The target is a DUF4254 domain-containing protein from Nocardia, or possibly one domain of it.

Target sequence: MTDHPMLDAAGELAILHQTREHTPLCALEHIDKQRTRVMSAIDRWVVAATPIPLPAAKTHTHTMGQVVDELAQLTVHTYTALANAPDGLFYDASLQLAEAASAYQDLADELACGIRRLPQHILPW

Starting minibinder: MSSSSSSDEERRRDAEILLADFMVYFLKFLAKGLKKKKLRKRVEEVSESRDDKAAVEAFKEVLDVMIEEREERKRREEEEEEE

Structure prediction before any mutation:
Amino acid sequence: MTDHPMLDAAGELAILHQTREHTPLCALEHIDKQRTRVMSAIDRWVVAATPIPLPAAKTHTHTMGQVVDELAQLTVHTYTALANAPDGLFYDASLQLAEAASAYQDLADELACGIRRLPQHILPW
Amino acid sequence: MSSSSSSDEERRRDAEILLADFMVYFLKFLAKGLKKKKLRKRVEEVSESRDDKAAVEAFKEVLDVMIEEREERKRREEEEEEE
């Protein structure tokens, strides 16, 4: 058992996204099922580790597993785009990743002080 | 609420550490594509601090370096084509 299961989870999501970029559509179901498993584990750990939300806390639109999964996807995409993509795609990817990192910081701050809570499931949109 | 300052502060610190760990992994992942000693030293310092704000700031610094390298490559290629 590792000392930091959160680092292991982030790494597993990054590897899954790298694999996903090279995987035919017919094989994505296995990869996506593994992503869902890791995302659920992240959700359980974050709920256990963060403060109990205040009564007036607003519900975030995404679970923490979804947020970390998006960071993993954008990180892998930007990393790959640096070497392989046209400038427009690379700059768009880097911008999206920077925005996601800023949004993550805001969410983390609000979770730590209890003014934000996470949904139990993916909210219908 | 006599214990709230100590217990709540510990929970907040634990949450900040957990949240920083996610960003530290992605920071290291992104930075391994860049071979700069200054960046590696920065990434190591941030990883040891386990501070979520520092991790996000270092992450943005890595992105800025990536953008600068593409801008420099683009300018050099344009200069070579004009010759």
């Amino acid at each position: 058992m590792t000392d930091h299961p959160m680092l292991d989870a982030a790494g597993e999501l990054a590897i899954l996204h790298q694999t996903r970029e090279h995987t035919p559509l017919c094989a994505l179901e296995h990869i996506d099922k593994q992503r869902t498993r890791v995302m659920s584990a992240i959700d359980r750990w974050v709920v256990a580790a963060t403060p109990i939300p205040l009564p007036a806390a607003k519900t975030h639109t995404h679970t923490m597993g979804q947020v970390v999964d998006e960071l993993a996807q954008l990180t892998v995409h930007t990393y790959t785009a640096l070497a392989n993509a046209p400038d427009g795609l690379f700059y768009d990817a880097s911008l999206q990743l920077a925005e996601a990192a800023s949004a993550y910081q805001d969410l983390a701050d609000e979770l730590a002080c209890g003014i934000r809570r996470l949904p139990q499931h993916i909210l219908p949109w | 609420m006599s214990s709230s300052s100590s217990s709540d502060e510990e929970r907040r610190r634990d949450a900040e550490i957990l949240l920083a760990d996610f960003m530290v992994y992605f920071l290291k992942f992104l930075a391994k594509g860049l071979k700069k000693k200054k960046l590696r030293k920065r990434v190591e310092e941030v990883s040891e601090s386990r501070d979520d704000k520092a991790a996000v700031e270092a992450f943005k610094e890595v992105l800025d370096v990536m953008i600068e390298e593409r801008e420099e490559r683009k300018r050099r290629e344009e200069e070579e084509e004009e010759e």

All structures and outcomes here are computed rather than measured, with each effect inferred by comparing predicted interfaces.

## Round 1: L63Y

L63Y makes the design a much poorer predicted binder. The binder's L63, on helix 3, rests against target L97 and A98, whereas the tyrosine variant cannot be placed reliably on the target. A long, rigid ring probably does not fit where these helices meet. The starting design remains the incumbent.

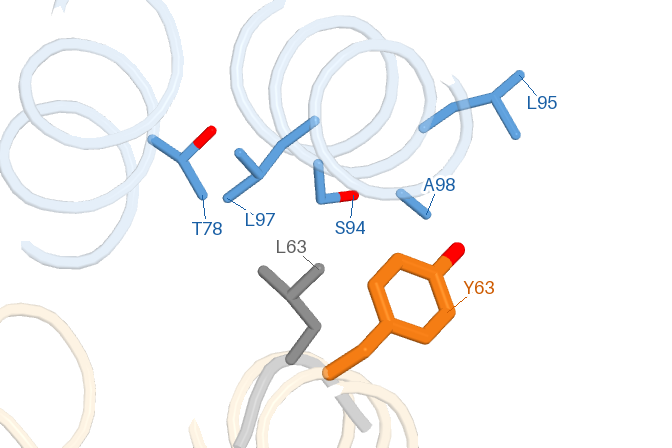
L63Y near target S94, L97 and A98, with the old side chain gray, the new one orange and target residues blue. In every panel, a dashed line is a polar contact in that particular model; the text follows the consensus of the predictions, so the two can differ.

## Round 2: R11Q, F29L, L30F, L34I

With R11Q, F29L, L30F and L34I, the design is a far poorer predicted binder and has no dependable pose. Binder R11 and L34 only graze the target, but F29 and L30, on helix 1, cover a patch around target T75 and Y79. Exchanging their shapes may spoil that fit, though neither change is tested alone.

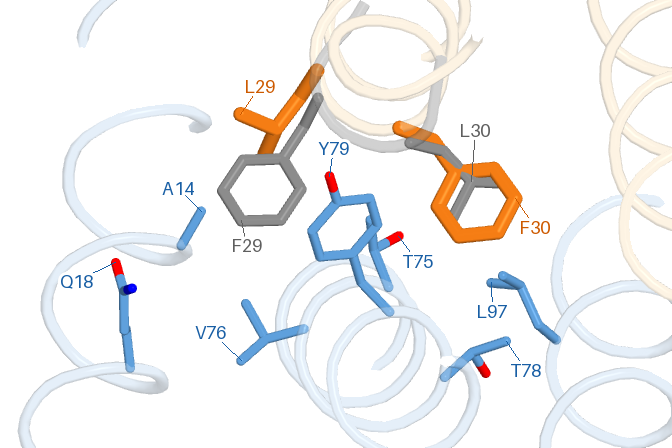
F29L and L30F near target T75, Y79 and L97.

## Round 3: D21Q

D21Q gives a poorer predicted binder. On binder helix 1, the aspartate hydrogen-bonds to target H4 and touches L7; glutamine keeps only the L7 contact. Helix 3 also loses contacts with target L97, A101 and S102. The short carboxylate may help set the binder's position on the target.

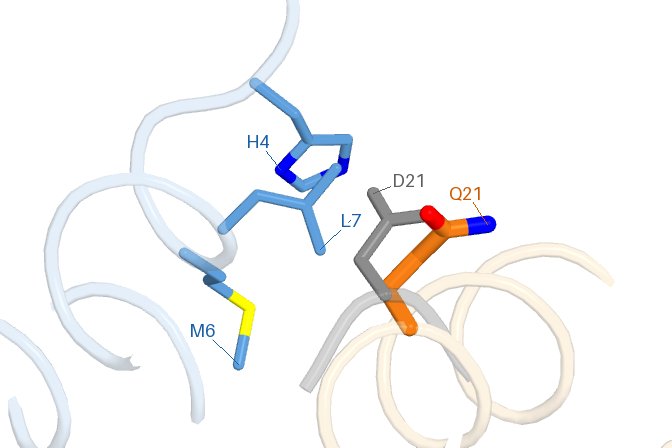
D21Q beside target H4, M6 and L7.

## Round 4: A15L, D21G, Y25I, L30K

Combining A15L, D21G, Y25I and L30K yields a much poorer predicted binder, with an uncertain binding mode. Glycine cannot reproduce the side-chain bond to target H4, and lysine brings a charge to where leucine lay against target T75, Y79 and L97. Either could hurt, as could the altered packing at binder positions 15 and 25.

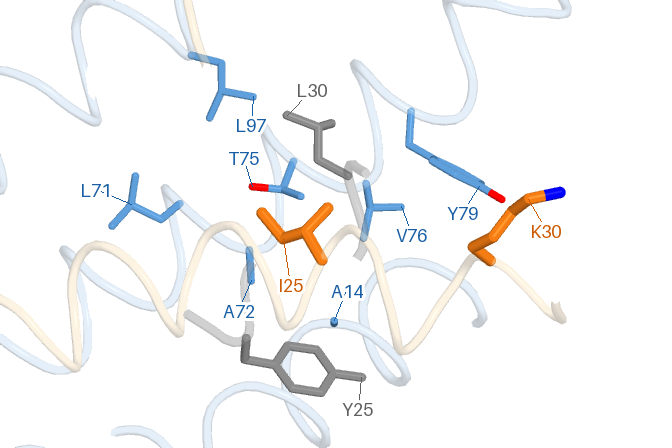
Y25I and L30K, laid onto the earlier design's pose, near target A14, T75, Y79 and L97.

## Round 5: A15W, F26R, K32M, R70K

The variant carrying A15W, F26R, K32M and R70K is a far poorer predicted binder and finds no convincing placement. Binder F26 occupies a largely nonpolar site formed by target A10, V68, L71, A72 and T75, where arginine would be costly to bury. That is a plausible cause, but tryptophan might also crowd target T50.

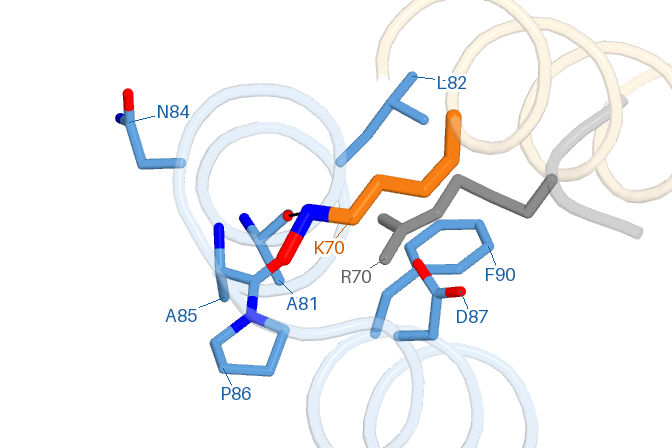
R70K near target A81, L82, A85 and D87.

## Round 6: R11N, D21E, R70M, R73F

R11N, D21E, R70M and R73F together make a much poorer predicted binder, whose pose is unresolved. On helix 3, binder R70 and R73 hydrogen-bond to the target backbone around L82, and R70 pairs with target D87. Methionine and phenylalanine side chains can do neither, although the longer acid at position 21 may share the blame.

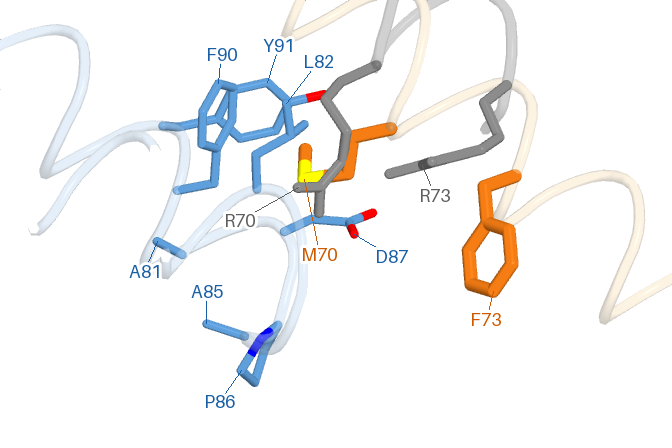
R70M and R73F near target L82, A85 and D87.

## Round 7: A15S, L19M, F29Q, L63M

A poorer predicted binder results from A15S, L19M, F29Q and L63M. Both methionines keep the leucines' contacts, with M19 also reaching target M64 and M63 reaching target S94, while binder S15 gains a backbone hydrogen bond to target A49. But glutamine only brushes target T75 and Y79, where F29 also covered A14, Q18 and V76. That lost packing seems the likeliest cause.

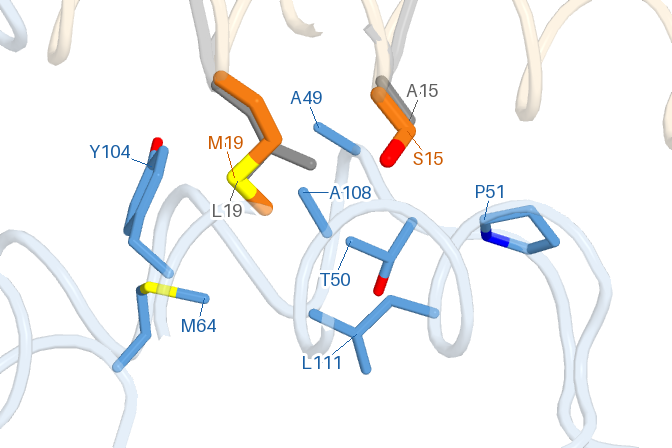
L19M and A15S near target A49, T50, M64 and Y104.

## Round 8: D52I

D52I makes a much better predicted binder. The aspartate, on binder helix 3, sat close to target D109, another negative charge. Isoleucine removes that pairing and packs against target Y104, while binder M23 gains contact with target L71. Relief of repulsion and new hydrophobic packing probably both contribute. This variant becomes the incumbent.

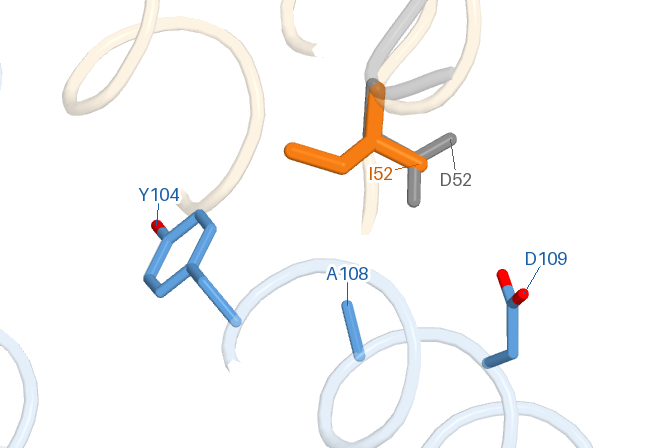
D52I beside target Y104, A108 and D109.

## Round 9: D14N, G33A, E48K, V56I

D14N, G33A, E48K and V56I leave the design a comparable predicted binder. Binder positions 14 and 48 hardly engage the target, the new alanine touches target Y79, and isoleucine meets target A101 and Q105 just as valine did. The extra packing brings no clear benefit, and the incumbent stays.

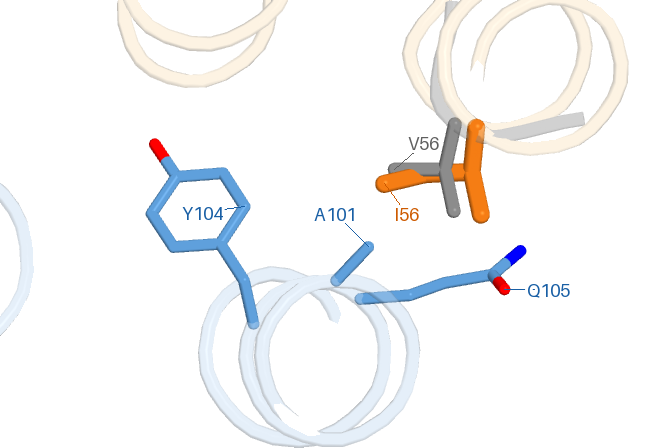
V56I near target A101, Y104 and Q105.

## Round 10: F29Y

With F29Y, the design is neither a better nor a poorer predicted binder. The ring keeps its target partners, and the hydroxyl adds a hydrogen bond to target Q18. That bond may only repay the cost of taking these groups out of water, and the mutation is not kept.

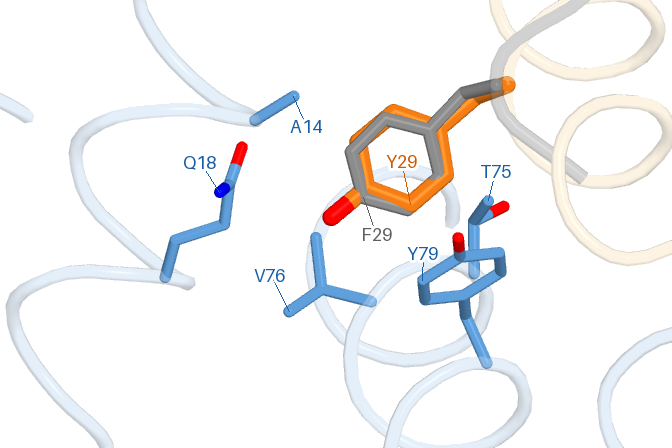
F29Y near target A14, Q18, T75, V76 and Y79.

## Round 11: Y25T

Y25T produces an essentially equivalent predicted binder. The tyrosine on binder helix 1 lies across target A10, G11 and A14, while threonine reaches only A10. This shallow surface apparently contributes little. The incumbent keeps its tyrosine.

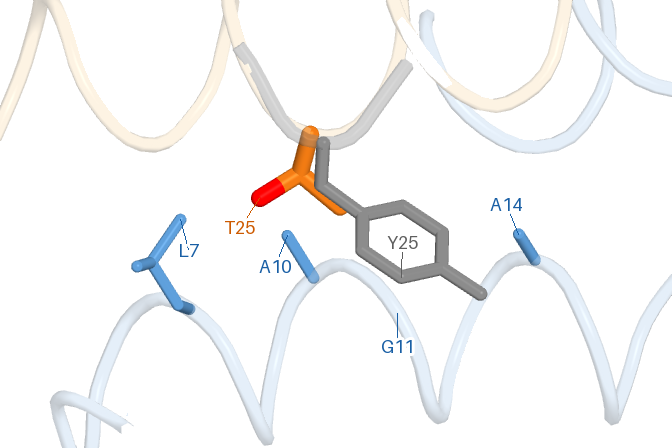
Y25T over target L7, A10, G11 and A14.

## Round 12: K53R

After K53R, the design is about as good a predicted binder as before. In the incumbent, binder K53 only skims target Q105, whereas arginine forms a salt bridge with target D109. Water may compete well with this ion pair, and the mutation is set aside.

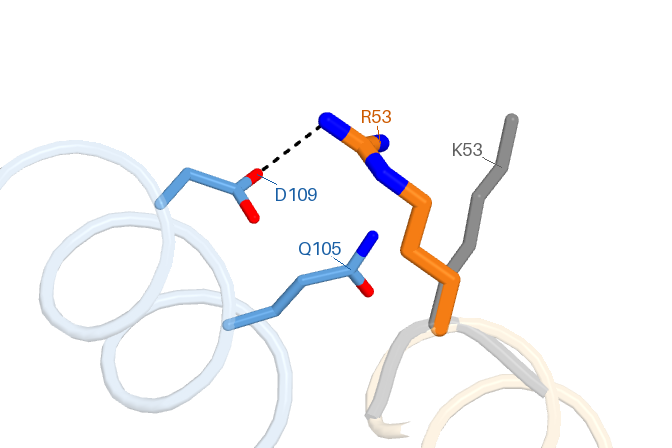
K53R near target Q105 and D109.

## Round 13: D14Y, A15I, L19V, M23W

D14Y, A15I, L19V and M23W add up to a far poorer predicted binder that lacks a trustworthy pose. Binder L19 and M23 flank target Y104, with M23 also touching target L71 and A101. Valine could leave a gap there and tryptophan could overfill the space. Isoleucine also adds bulk against target A49 and T50, so the cause remains open.

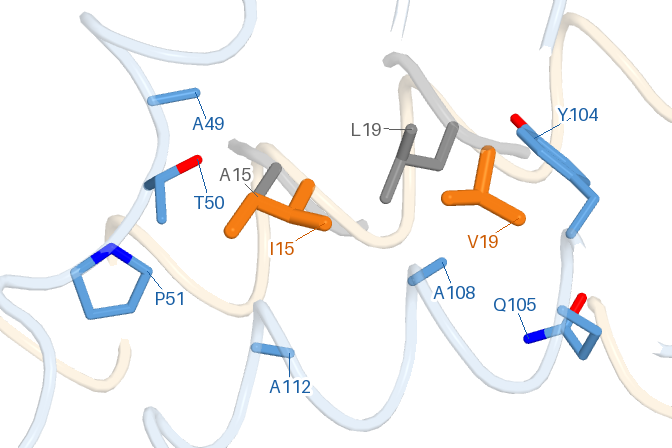
A15I and L19V near target A49, T50, Y104 and A108.

## Round 14: Y25W, F29M, L30I, L63E

Y25W, F29M, L30I and L63E give a much poorer predicted binder with no well-defined placement. Glutamate puts a charge where leucine packed against target S94, L97 and A98, and methionine removes the ring beside target Y79. Both look unfavorable, but their effects cannot be separated from the other changes.

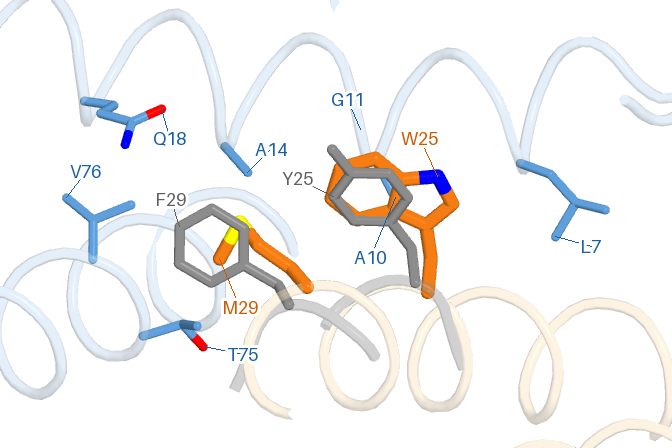
F29M and Y25W near target A10, A14, Q18 and T75.

## Round 15: D14R

D14R makes a similar predicted binder. The aspartate on binder helix 1 scarcely reaches target A49, and arginine has no lasting target partner. Reversing a charge this peripheral seems to matter little, and the incumbent stands.

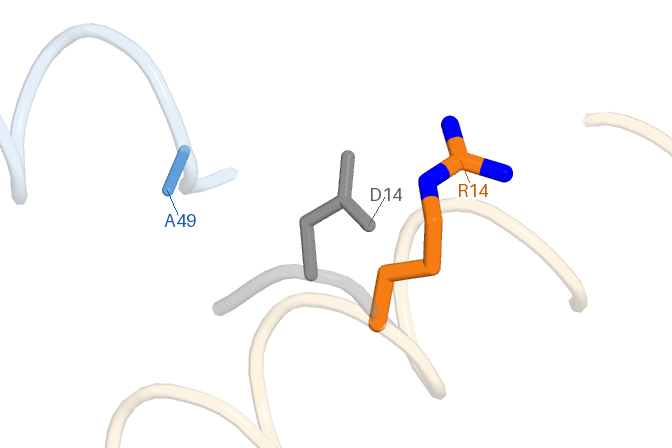
D14R near target A49.

## Round 16: I17E, L18S, F22I, I67V

I17E, L18S, F22I and I67V yield a better predicted binder. Binder position 17 stays clear of the target, so glutamate may suit its surroundings, and serine retains leucine's contacts with target M6 and W45. I22 keeps target M6, V68 and Y104 but gives up A10, L13 and L71. V67 holds target F90 and trades S94 for Y91, while binder L19 now meets target W45.

Smaller side chains may let the helices settle more comfortably, but the contacts do not clearly explain the gain, and no single mutation can be credited. All four pass into the new incumbent.

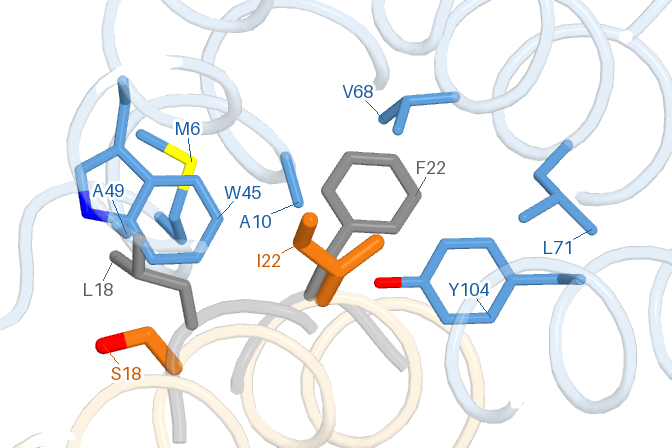
F22I and L18S near target M6, W45, V68 and Y104.

## Round 17: Y25G, F26L, L27M, L63I

The design with Y25G, F26L, L27M and L63I is a roughly equal predicted binder. Glycine gives up most of the tyrosine's packing, and L26 keeps target A10, L71 and A72 while losing V68 and T75. Isoleucine preserves the contacts at binder position 63, and position 27 still has no persistent partner. Neither ring seems essential in this background, but the incumbent is retained.

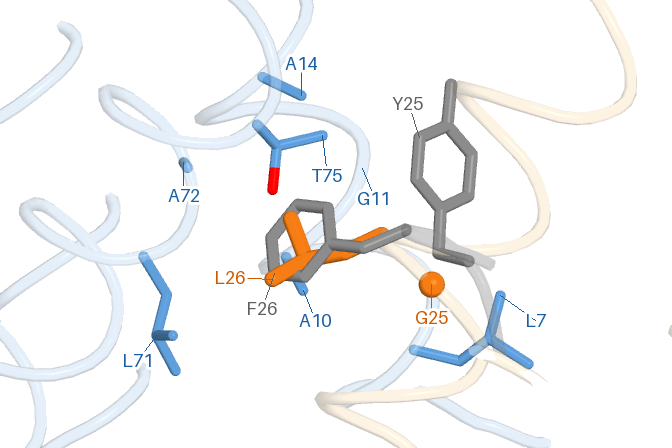
F26L and Y25G near target A10, G11, L71 and A72.

## Round 18: A15Q, E16A, I22P, R70Q

A15Q, E16A, I22P and R70Q also leave a comparable predicted binder. Binder position 15 shifts from target A49 to T50, position 16 loses a faint contact, and proline keeps isoleucine's partners despite its tendency to disrupt helices. Q70 still touches target F90 but loses the backbone hydrogen bonds and the D87 salt bridge. The contacts do not explain why this costs so little, and the mutations are not adopted.

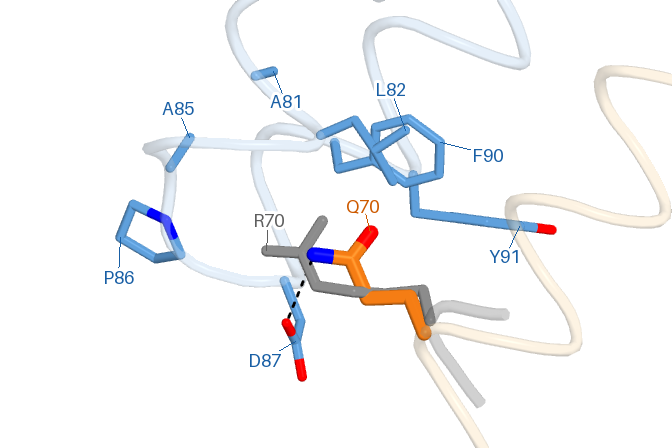
R70Q near target A81, L82, D87 and F90.

## The resulting design

The best design comes from round 16 and carries I17E, L18S, F22I, D52I and I67V. It is a much better predicted binder than the start, with a confidently modelled interface.

Final sequence: MSSSSSSDEERRRDAEESLADIMVYFLKFLAKGLKKKKLRKRVEEVSESRDIKAAVEAFKEVLDVMVEEREERKRREEEEEEE

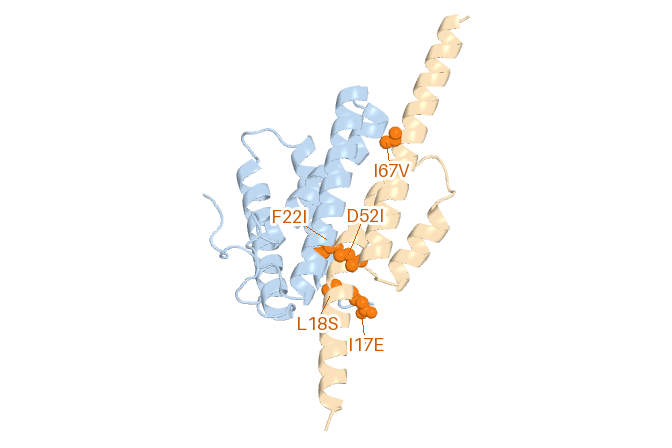
The final complex, with the target pale blue, the binder pale orange and side chains that differ from the start as orange spheres.

## What this target wants

The predictions favor a largely hydrophobic face built from binder helices 1 and 3. The clearest preference is at binder position 52, where isoleucine against target Y104 does much better than an acid near target D109. Binder L19, I22 and M23 also gather around Y104, while F26 and L30 extend the packing toward target L71, T75 and L97.

Position 29 appears to prefer phenylalanine or tyrosine. Position 63 suits leucine or isoleucine, alongside binder V56, F59 and V67 on the target helix running from F90 to Q105. Aspartate is the safest choice at position 21, although its bond to target H4 is absent from the final model, where binder R50 still bonds to H4.

The predictions argue against tyrosine at binder position 63 and, less directly, against charges at 26, 30 and 63 or tryptophan at 15 and 23. Position 14 is permissive, position 25 can shrink, and R70 can give way to glutamine in at least one combination. Extra polar bonds to target Q18 or D109 bring no clear predicted gain.